Changes to a minibinder against the RNase III domain of ribonuclease 3

The target is the RNase III domain of ribonuclease 3 from Leifsonia xyli subsp. xyli.

Target sequence: RSALLEKLGVDIDPELLELALTHRSYAYENGGIPNNERLEFLGDSILGQAVTVKLFRENPGLDEGELAKRRASLVSSVALAEVARGIGLGEYLLLGRGENQSGGREKASILADTVEAVIGAVYLDAG

Starting minibinder sequence: GEAKRRRKAMLRFKLLVTMIIYVATVIVLGQEERQAKEDLASGKISGAEAKARLDYVANSRITEKADYEAAMASFDALIAQ

Here is the predicted structure of the unmutated complex.
């Protein structure tokens, strides 16, 4: 886990990072412990806000429709999954047996959701 | 004390988000470059339309990299305080 923290450039509560890495399939198989979906929900909003502000400031000539299109591209599962792959996030995921066997560590949707969950976790740790 | 730790934690959070947005931007610009070339080759767009899209990508790469490098240097300096 320390290699992941170094890649992210953050020093956060290990339990919060572990929660961000906990897929619901793993949580279900391990006594129904909390999973990362609430952190994903938070991180989605936080990332979206940051992207929106950047697009707004840098593109004063674009209308809302064009801004929305560019935002969707930047936070798409494809884009976020490639970010996750670049930092090797999949190897740190806690996945249930079935999900792991079906290639869940490489699944774009799971990787993208995990990026958002990590953002949510780091935000909460920052206060 | 606690206020200083929270300030540094918030700066590190902003650094992480900035890094994520930059990498995603690089990926999207690459996709747009490939799409413009494909659309030109297939006749979907004119040479002028293709040039406009490719110029946007080239200019965006330059400004995004410069902005990213400036942001990283600024975060490093603020975190060191």
């Amino acid at each position: 886990r320390s290699a992941l923290l170094e890649k992210l450039g953050v020093d956060i509560d290990p339990e919060l990072l572990e929660l961000a890495l906990t897929h619901r399939s793993y949580a279900y198989e391990n006594g129904g412990i909390p999973n990362n979906e609430r952190l994903e929900f938070l991180g989605d909003s936080i990332l979206g806000q940051a992207v929106t502000v950047k697009l707004f400031r840098e593109n004063p000539g674009l209308d809302e429709g064009e801004l929305a299109k560019r935002r969707a591209s930047l936070v798409s599962s494809v884009a976020l999954a490639e970010v996750a792959r670049g930092i090797g996030l999949g190897e740190y995921l806690l996945l249930g047996r079935g999900e792991n066997q079906s290639g869940g560590r490489e699944k774009a949707s799971i990787l993208a959701d995990t990026v958002e969950a990590v953002i949510g976790a780091v935000y909460l740790d920052a206060g | 004390g606690e206020a200083k730790r929270r300030r540094k934690a918030m700066l590190r959070f902003k650094l992480l988000v900035t890094m994520i947005i930059y990498v995603a931007t690089v990926i999207v610009l690459g996709q747009e470059e490939r799409q413009a070339k494909e659309d030109l080759a297939s006749g979907k767009i004119s040479g002028a339309e293709a040039k406009a899209r490719l110029d946007y990508v080239a200019n965006s790469r330059i400004t995004e990299k410069a902005d990213y490098e400036a942001a990283m240097a600024s975060f490093d300096a603020l975190i060191a305080q």

Every structure and every shift in binding described here comes from prediction, not measurement.

What happens with lysine in place of Arg12, a residue on the binder's first helix that grazes the target's Gly9 and Val10? The mutant underperforms the starting sequence in silico, so the start remains the working design. Lysine keeps only a faint contact with Val10. Both side chains are positive, which suggests that arginine's longer reach or broader tip matters beside this target loop.

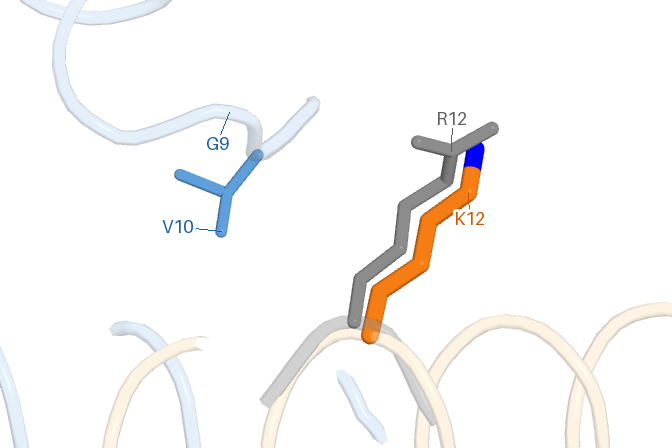
Lysine in place of Arg12 near target Gly9 and Val10, with the old side chain gray, the new one orange and the target's residues blue. Only one of the repeated predictions is pictured each time, with dashes for its possible hydrogen bonds; a bond that most other predictions lack is treated as absent in the text.

How does the binder fare with phenylalanine in place of Ala24, which sits on the first helix in light contact with target Leu74, Ala79 and Val83? This change is predicted to diminish binding greatly. No reliable bound structure emerges, but a rigid aromatic ring is probably too bulky for the space among these nonpolar residues.

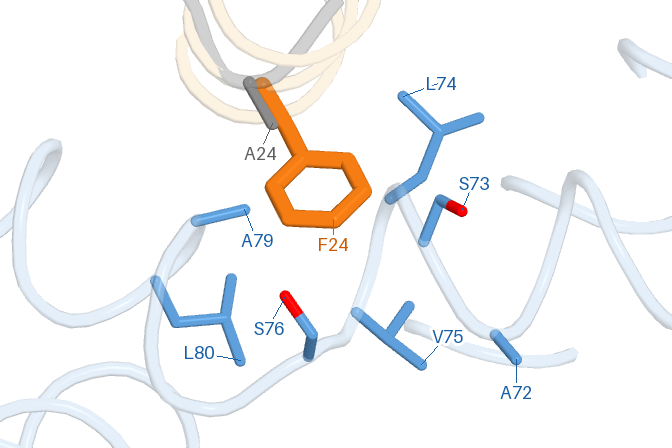
Phenylalanine in place of Ala24, overlaid on the working design's pose near target Leu74, Ala79 and Leu80.

Phe13, also on the binder's first helix, rests against target Ile46, Val122 and Tyr123. What does tryptophan in its place do? The mutant underperforms by a wide margin in silico, and its position on the target is uncertain. The likely explanation is that a site fitted to phenylalanine cannot accommodate the larger double ring.

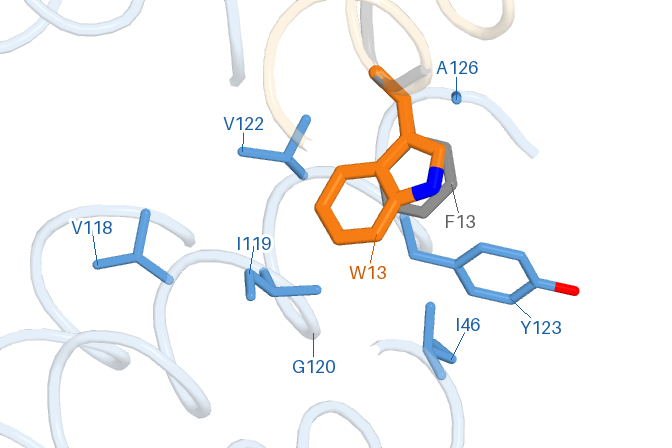
Tryptophan in place of Phe13, superimposed on the working design's pose beside target Ile46, Val122 and Tyr123.

What about glutamate in place of Leu16, a first-helix residue nestled against the target's Leu8 and Val122? The change is predicted to diminish binding sharply. There is no dependable model of the new contacts, though burying a negative charge among hydrophobic side chains is generally costly and may be the cause.

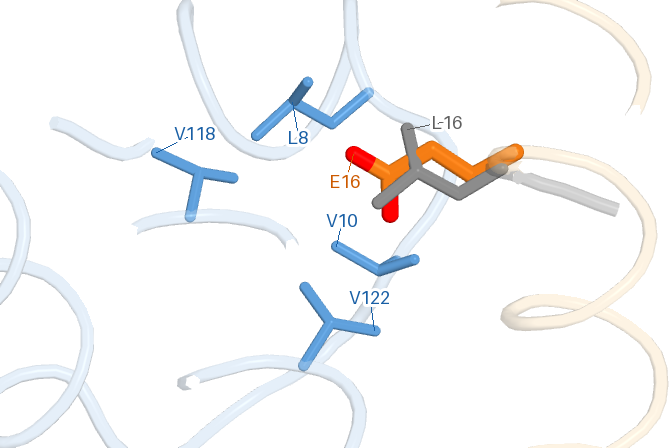
Glutamate in place of Leu16, with target Leu8, Val10, Val118 and Val122.

Does it matter if the first helix carries leucine in place of Ile21, which lies against target Leu47, Ala50, Val51 and Lys54? In silico, this mutant heavily underperforms the working design. Leucine still meets Leu47, Ala50 and Val51 but loses Lys54. Leucine and isoleucine are the same size, so the loss probably reflects shape, as leucine branches farther from the backbone.

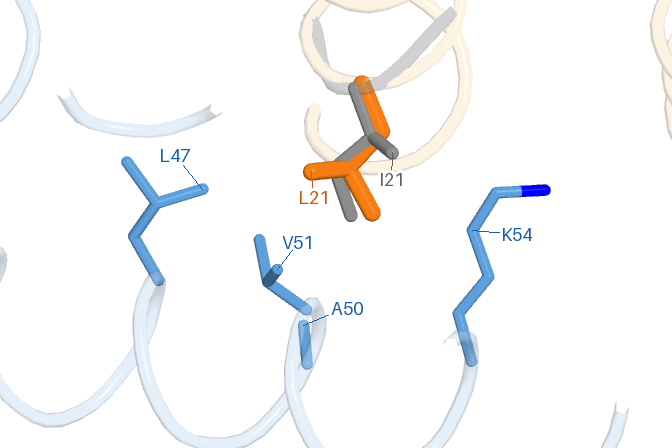
Leucine in place of Ile21, beside target Leu47, Ala50, Val51 and Lys54.

Farther along that helix, Val28 presses on the target's Ser73 and Leu74. What follows from leucine in its place? This is predicted to diminish binding severely. Leucine touches the same residues, so the contacts alone do not explain the result. The longer side chain may simply fit less comfortably there.

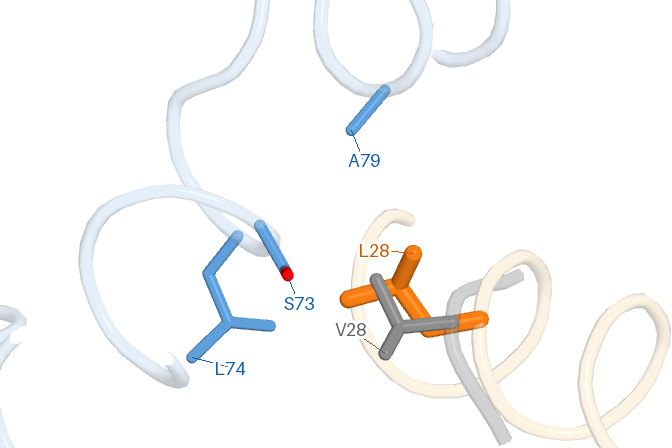
Leucine in place of Val28, near target Ser73, Leu74 and Ala79.

How does glutamine do in place of Phe13, the binder ring that meets target Ile46, Val122 and Tyr123? It underperforms greatly in silico, and the complex cannot be modelled with confidence. Taken with the tryptophan mutant, this suggests that the site needs both the hydrophobic surface and the particular size of phenylalanine.

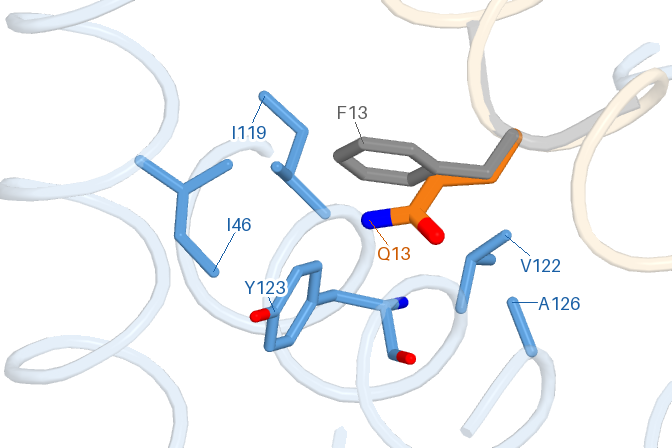
Glutamine in place of Phe13, laid over the working design's pose with target Ile46, Val122 and Tyr123.

Early in the binder's first helix, Ala9 sits against target Ala126. What comes of tryptophan in its place? The change is predicted to diminish binding. Tryptophan keeps Ala126 and also reaches target Asp11 and Ile12, so touching more of the target is no guarantee of improvement. Fitting the large ring may cost more than those contacts return.

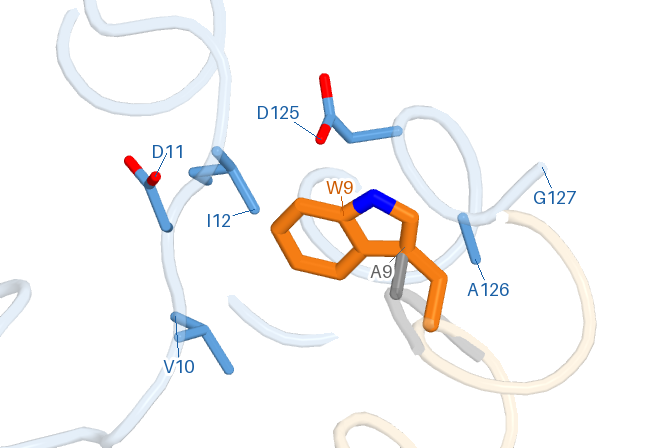
Tryptophan in place of Ala9, among target Asp11, Ile12, Asp125 and Ala126.

And what of tyrosine in place of Ala9, at that same contact with target Ala126? This mutant underperforms the working design drastically in silico, with no trustworthy bound arrangement to inspect. Aromatic bulk appears unwelcome here, although it is unclear why tyrosine fares worse than the larger tryptophan.

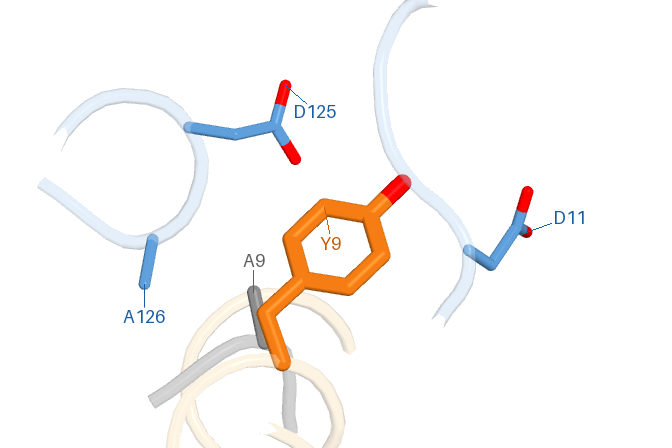
Tyrosine in place of Ala9, with target Asp11, Asp125 and Ala126.

On the binder's second helix, Glu64 forms a salt bridge with target Lys54 but also lies near the like charge of target Glu58. What is the effect of tyrosine in its place? It is predicted to diminish binding a great deal. Tyrosine leans on Lys54 without pairing with its charge. The salt bridge seems to be worth more than any relief from repulsion by Glu58.

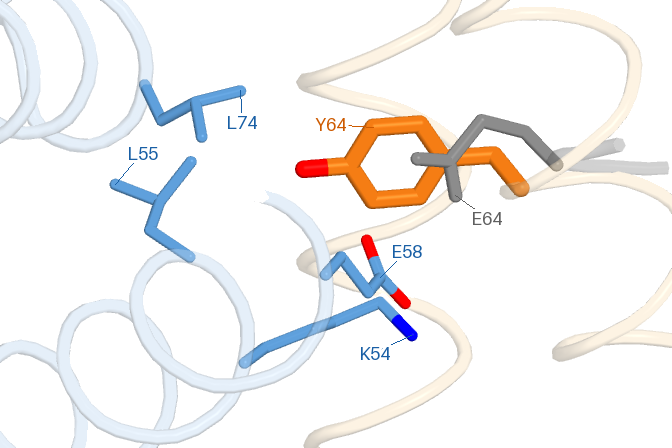
Tyrosine in place of Glu64, near target Lys54 and Glu58.

What does the binder make of tyrosine in place of Gln31, a first-helix residue that only brushes target Val78? In silico the mutant underperforms severely. It yields no convincing placement on the target, and glutamine's slight contact offers little explanation for so large a loss.

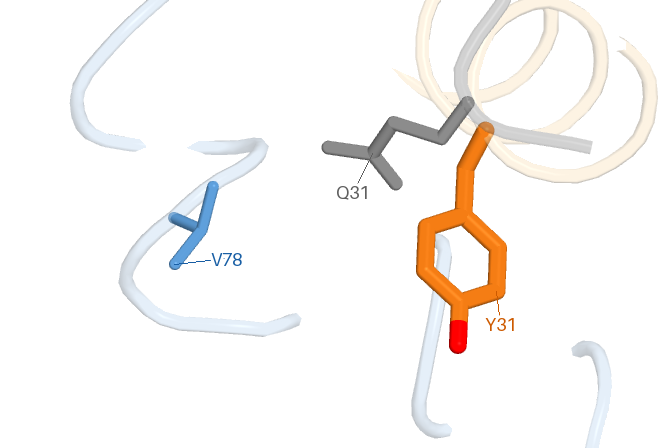
Tyrosine in place of Gln31, overlaid on the working design's pose next to target Val78.

What happens with isoleucine in place of Ala24, whose methyl group just reaches target Leu74, Ala79 and Val83? The change is predicted to boost binding greatly, and this mutant becomes the working design. Ile24 settles against Leu74 and Ala79. Binder Ile27 also gains contact with Ala79, while binder Ile20 loses its contacts with target Val83 and Val115. Isoleucine probably fills space that alanine leaves empty, without the crowding suspected for phenylalanine.

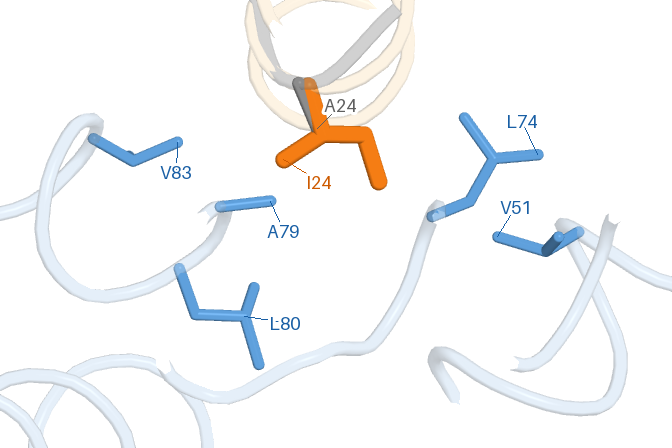
Isoleucine in place of Ala24, among target Leu74, Ala79 and Val83.

Leu15, on the binder's first helix, has no consistent contact with the target. What does arginine in its place bring? The mutant outperforms the working design in silico, so Arg15 is carried forward along with Ile24. The arginine makes a hydrogen bond to the backbone of target Gly9, and binder Arg12 now rests against target Val10. A long side chain with hydrogen-bond donors at its tip plausibly helps secure this loop.

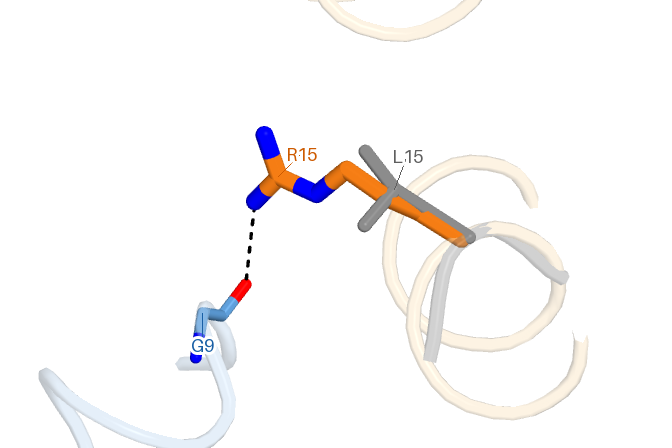
Arginine in place of Leu15, beside target Gly9.

How about glutamine in place of Met19, a first-helix residue that skims the target's Lys7? Predicted binding stays about the same, and the change is not kept. Glutamine makes only a glancing contact with target Leu8. Neither side chain seems engaged enough for its polarity to matter much.

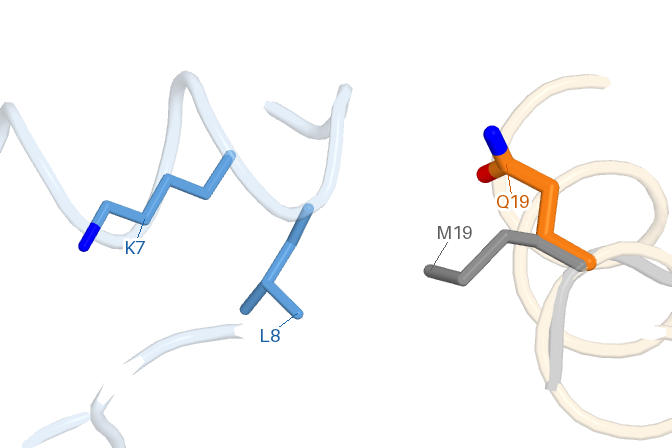
Glutamine in place of Met19, with target Lys7 and Leu8.

Val17, on the same helix, lightly touches target Ala50. How does tyrosine perform in its place? It falls far short, underperforming the working design in silico. Tyrosine sits more fully against Ala50, while binder Ile24 gains target Val83 and binder Ile27 loses target Ala79. These shifts suggest that the large ring nudges the helix out of its preferred seating.

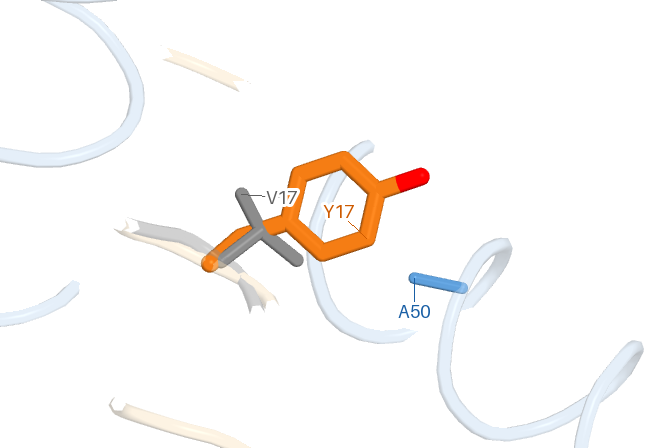
Tyrosine in place of Val17, next to target Ala50.

What results from threonine in place of Ile21, the binder residue lying across target Leu47, Ala50, Val51 and Lys54? The mutant roughly matches the working design in silico, and isoleucine stays. Threonine retains only the contact with Lys54. Like isoleucine, and unlike leucine, it branches right next to the backbone, so that shape or the Lys54 contact may count for more than hydrophobic area. The comparison is imperfect because leucine was tried before Ile24 and Arg15 were present.

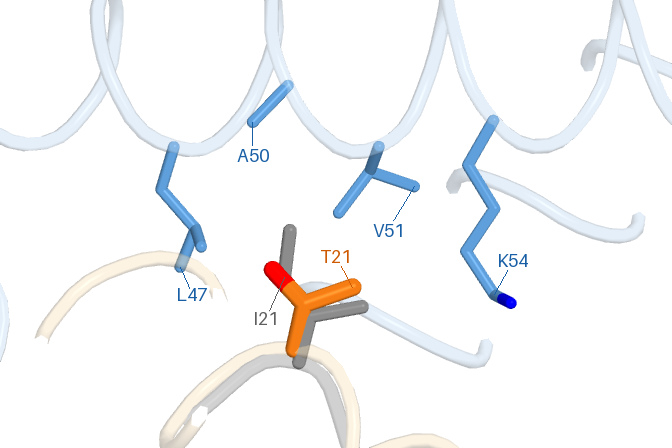
Threonine in place of Ile21, beside target Leu47, Ala50, Val51 and Lys54.

What does lysine do in place of Ala9, where the binder meets target Ala126? It leaves predicted binding essentially unchanged and is not adopted. Lysine keeps Ala126 and lies against target Asp125, forming a salt bridge with it. Its flexible chain may fit where the aromatic rings struggled in the starting design, while the cost of ordering it and shedding water may cancel the benefit of the charge pair.

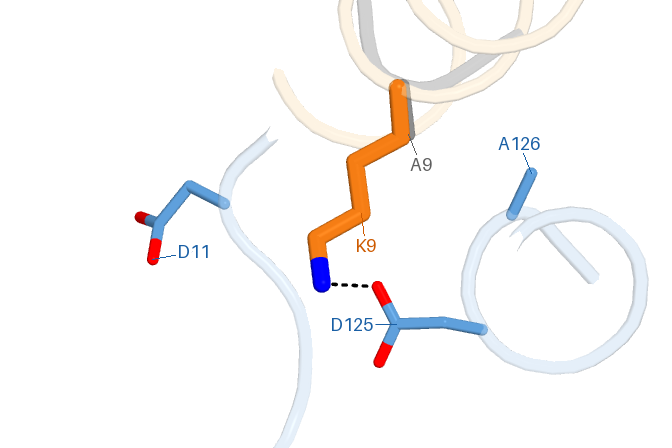
Lysine in place of Ala9, near target Asp11, Asp125 and Ala126.

In the working design, first-helix Met10 makes only slight contact with target Ala126. How does valine compare in its place? The two designs are about level in silico, so methionine remains. Valine grazes Ala126 in much the same way, suggesting that little depends on side-chain length here.

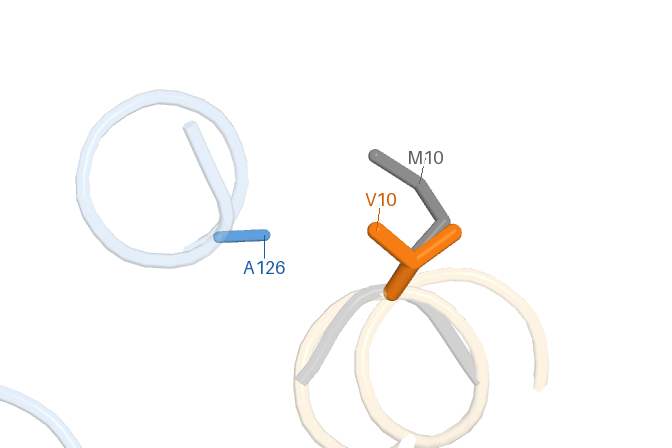
Valine in place of Met10, with target Ala126.

The best design overall has isoleucine in place of Ala24 and arginine in place of Leu15. It far outperforms the start in silico, and its interface is predicted with confidence.

Final sequence: GEAKRRRKAMLRFKRLVTMIIYVITVIVLGQEERQAKEDLASGKISGAEAKARLDYVANSRITEKADYEAAMASFDALIAQ

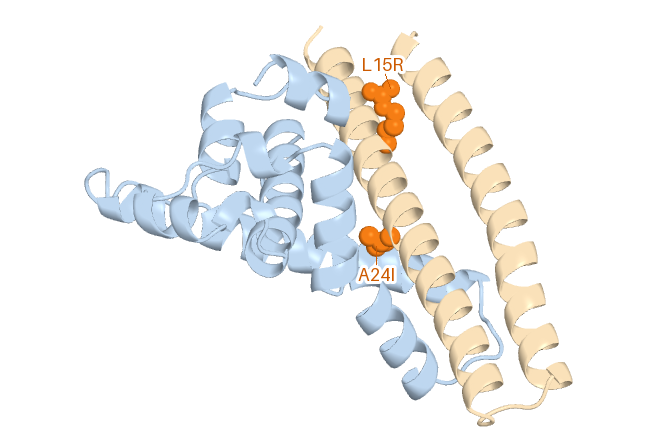
The whole final complex, with the target pale blue, the binder pale orange and the changed side chains, Arg15 and Ile24, as orange spheres.

The predictions favor a binder whose first helix presents a closely fitted hydrophobic face. They prefer phenylalanine at position 13 against target Ile46, Val122 and Tyr123, leucine at 16 against target Leu8, Val10 and Val122, isoleucine at 24 against target Leu74 and Ala79, and a compact valine at 28 against target Ser73 and Leu74. Position 21 appears to suit a side chain that branches near the backbone and touches target Lys54, as isoleucine and threonine do. Binder Ile20, Val23 and Ile27 complete this face in the model, though none was varied.

Around that face, the predictions favor arginine at binder positions 12 and 15, beside the target's Gly9 and Val10 loop, and glutamate at 64 to pair with target Lys54. Binder Tyr56, also never varied, adds a modelled hydrogen bond to target Arg70. The binder tolerates lysine at 9, valine at 10 and glutamine at 19 without clear gain.

The changes to avoid, by these predictions, are aromatic rings at binder positions 9, 17, 24, 31 and 64, tryptophan or glutamine at 13, a negative charge at 16, lysine at 12, and leucine at 21 or 28. Across the hydrophobic face, this target appears to reward a side chain whose size and branching match the space available.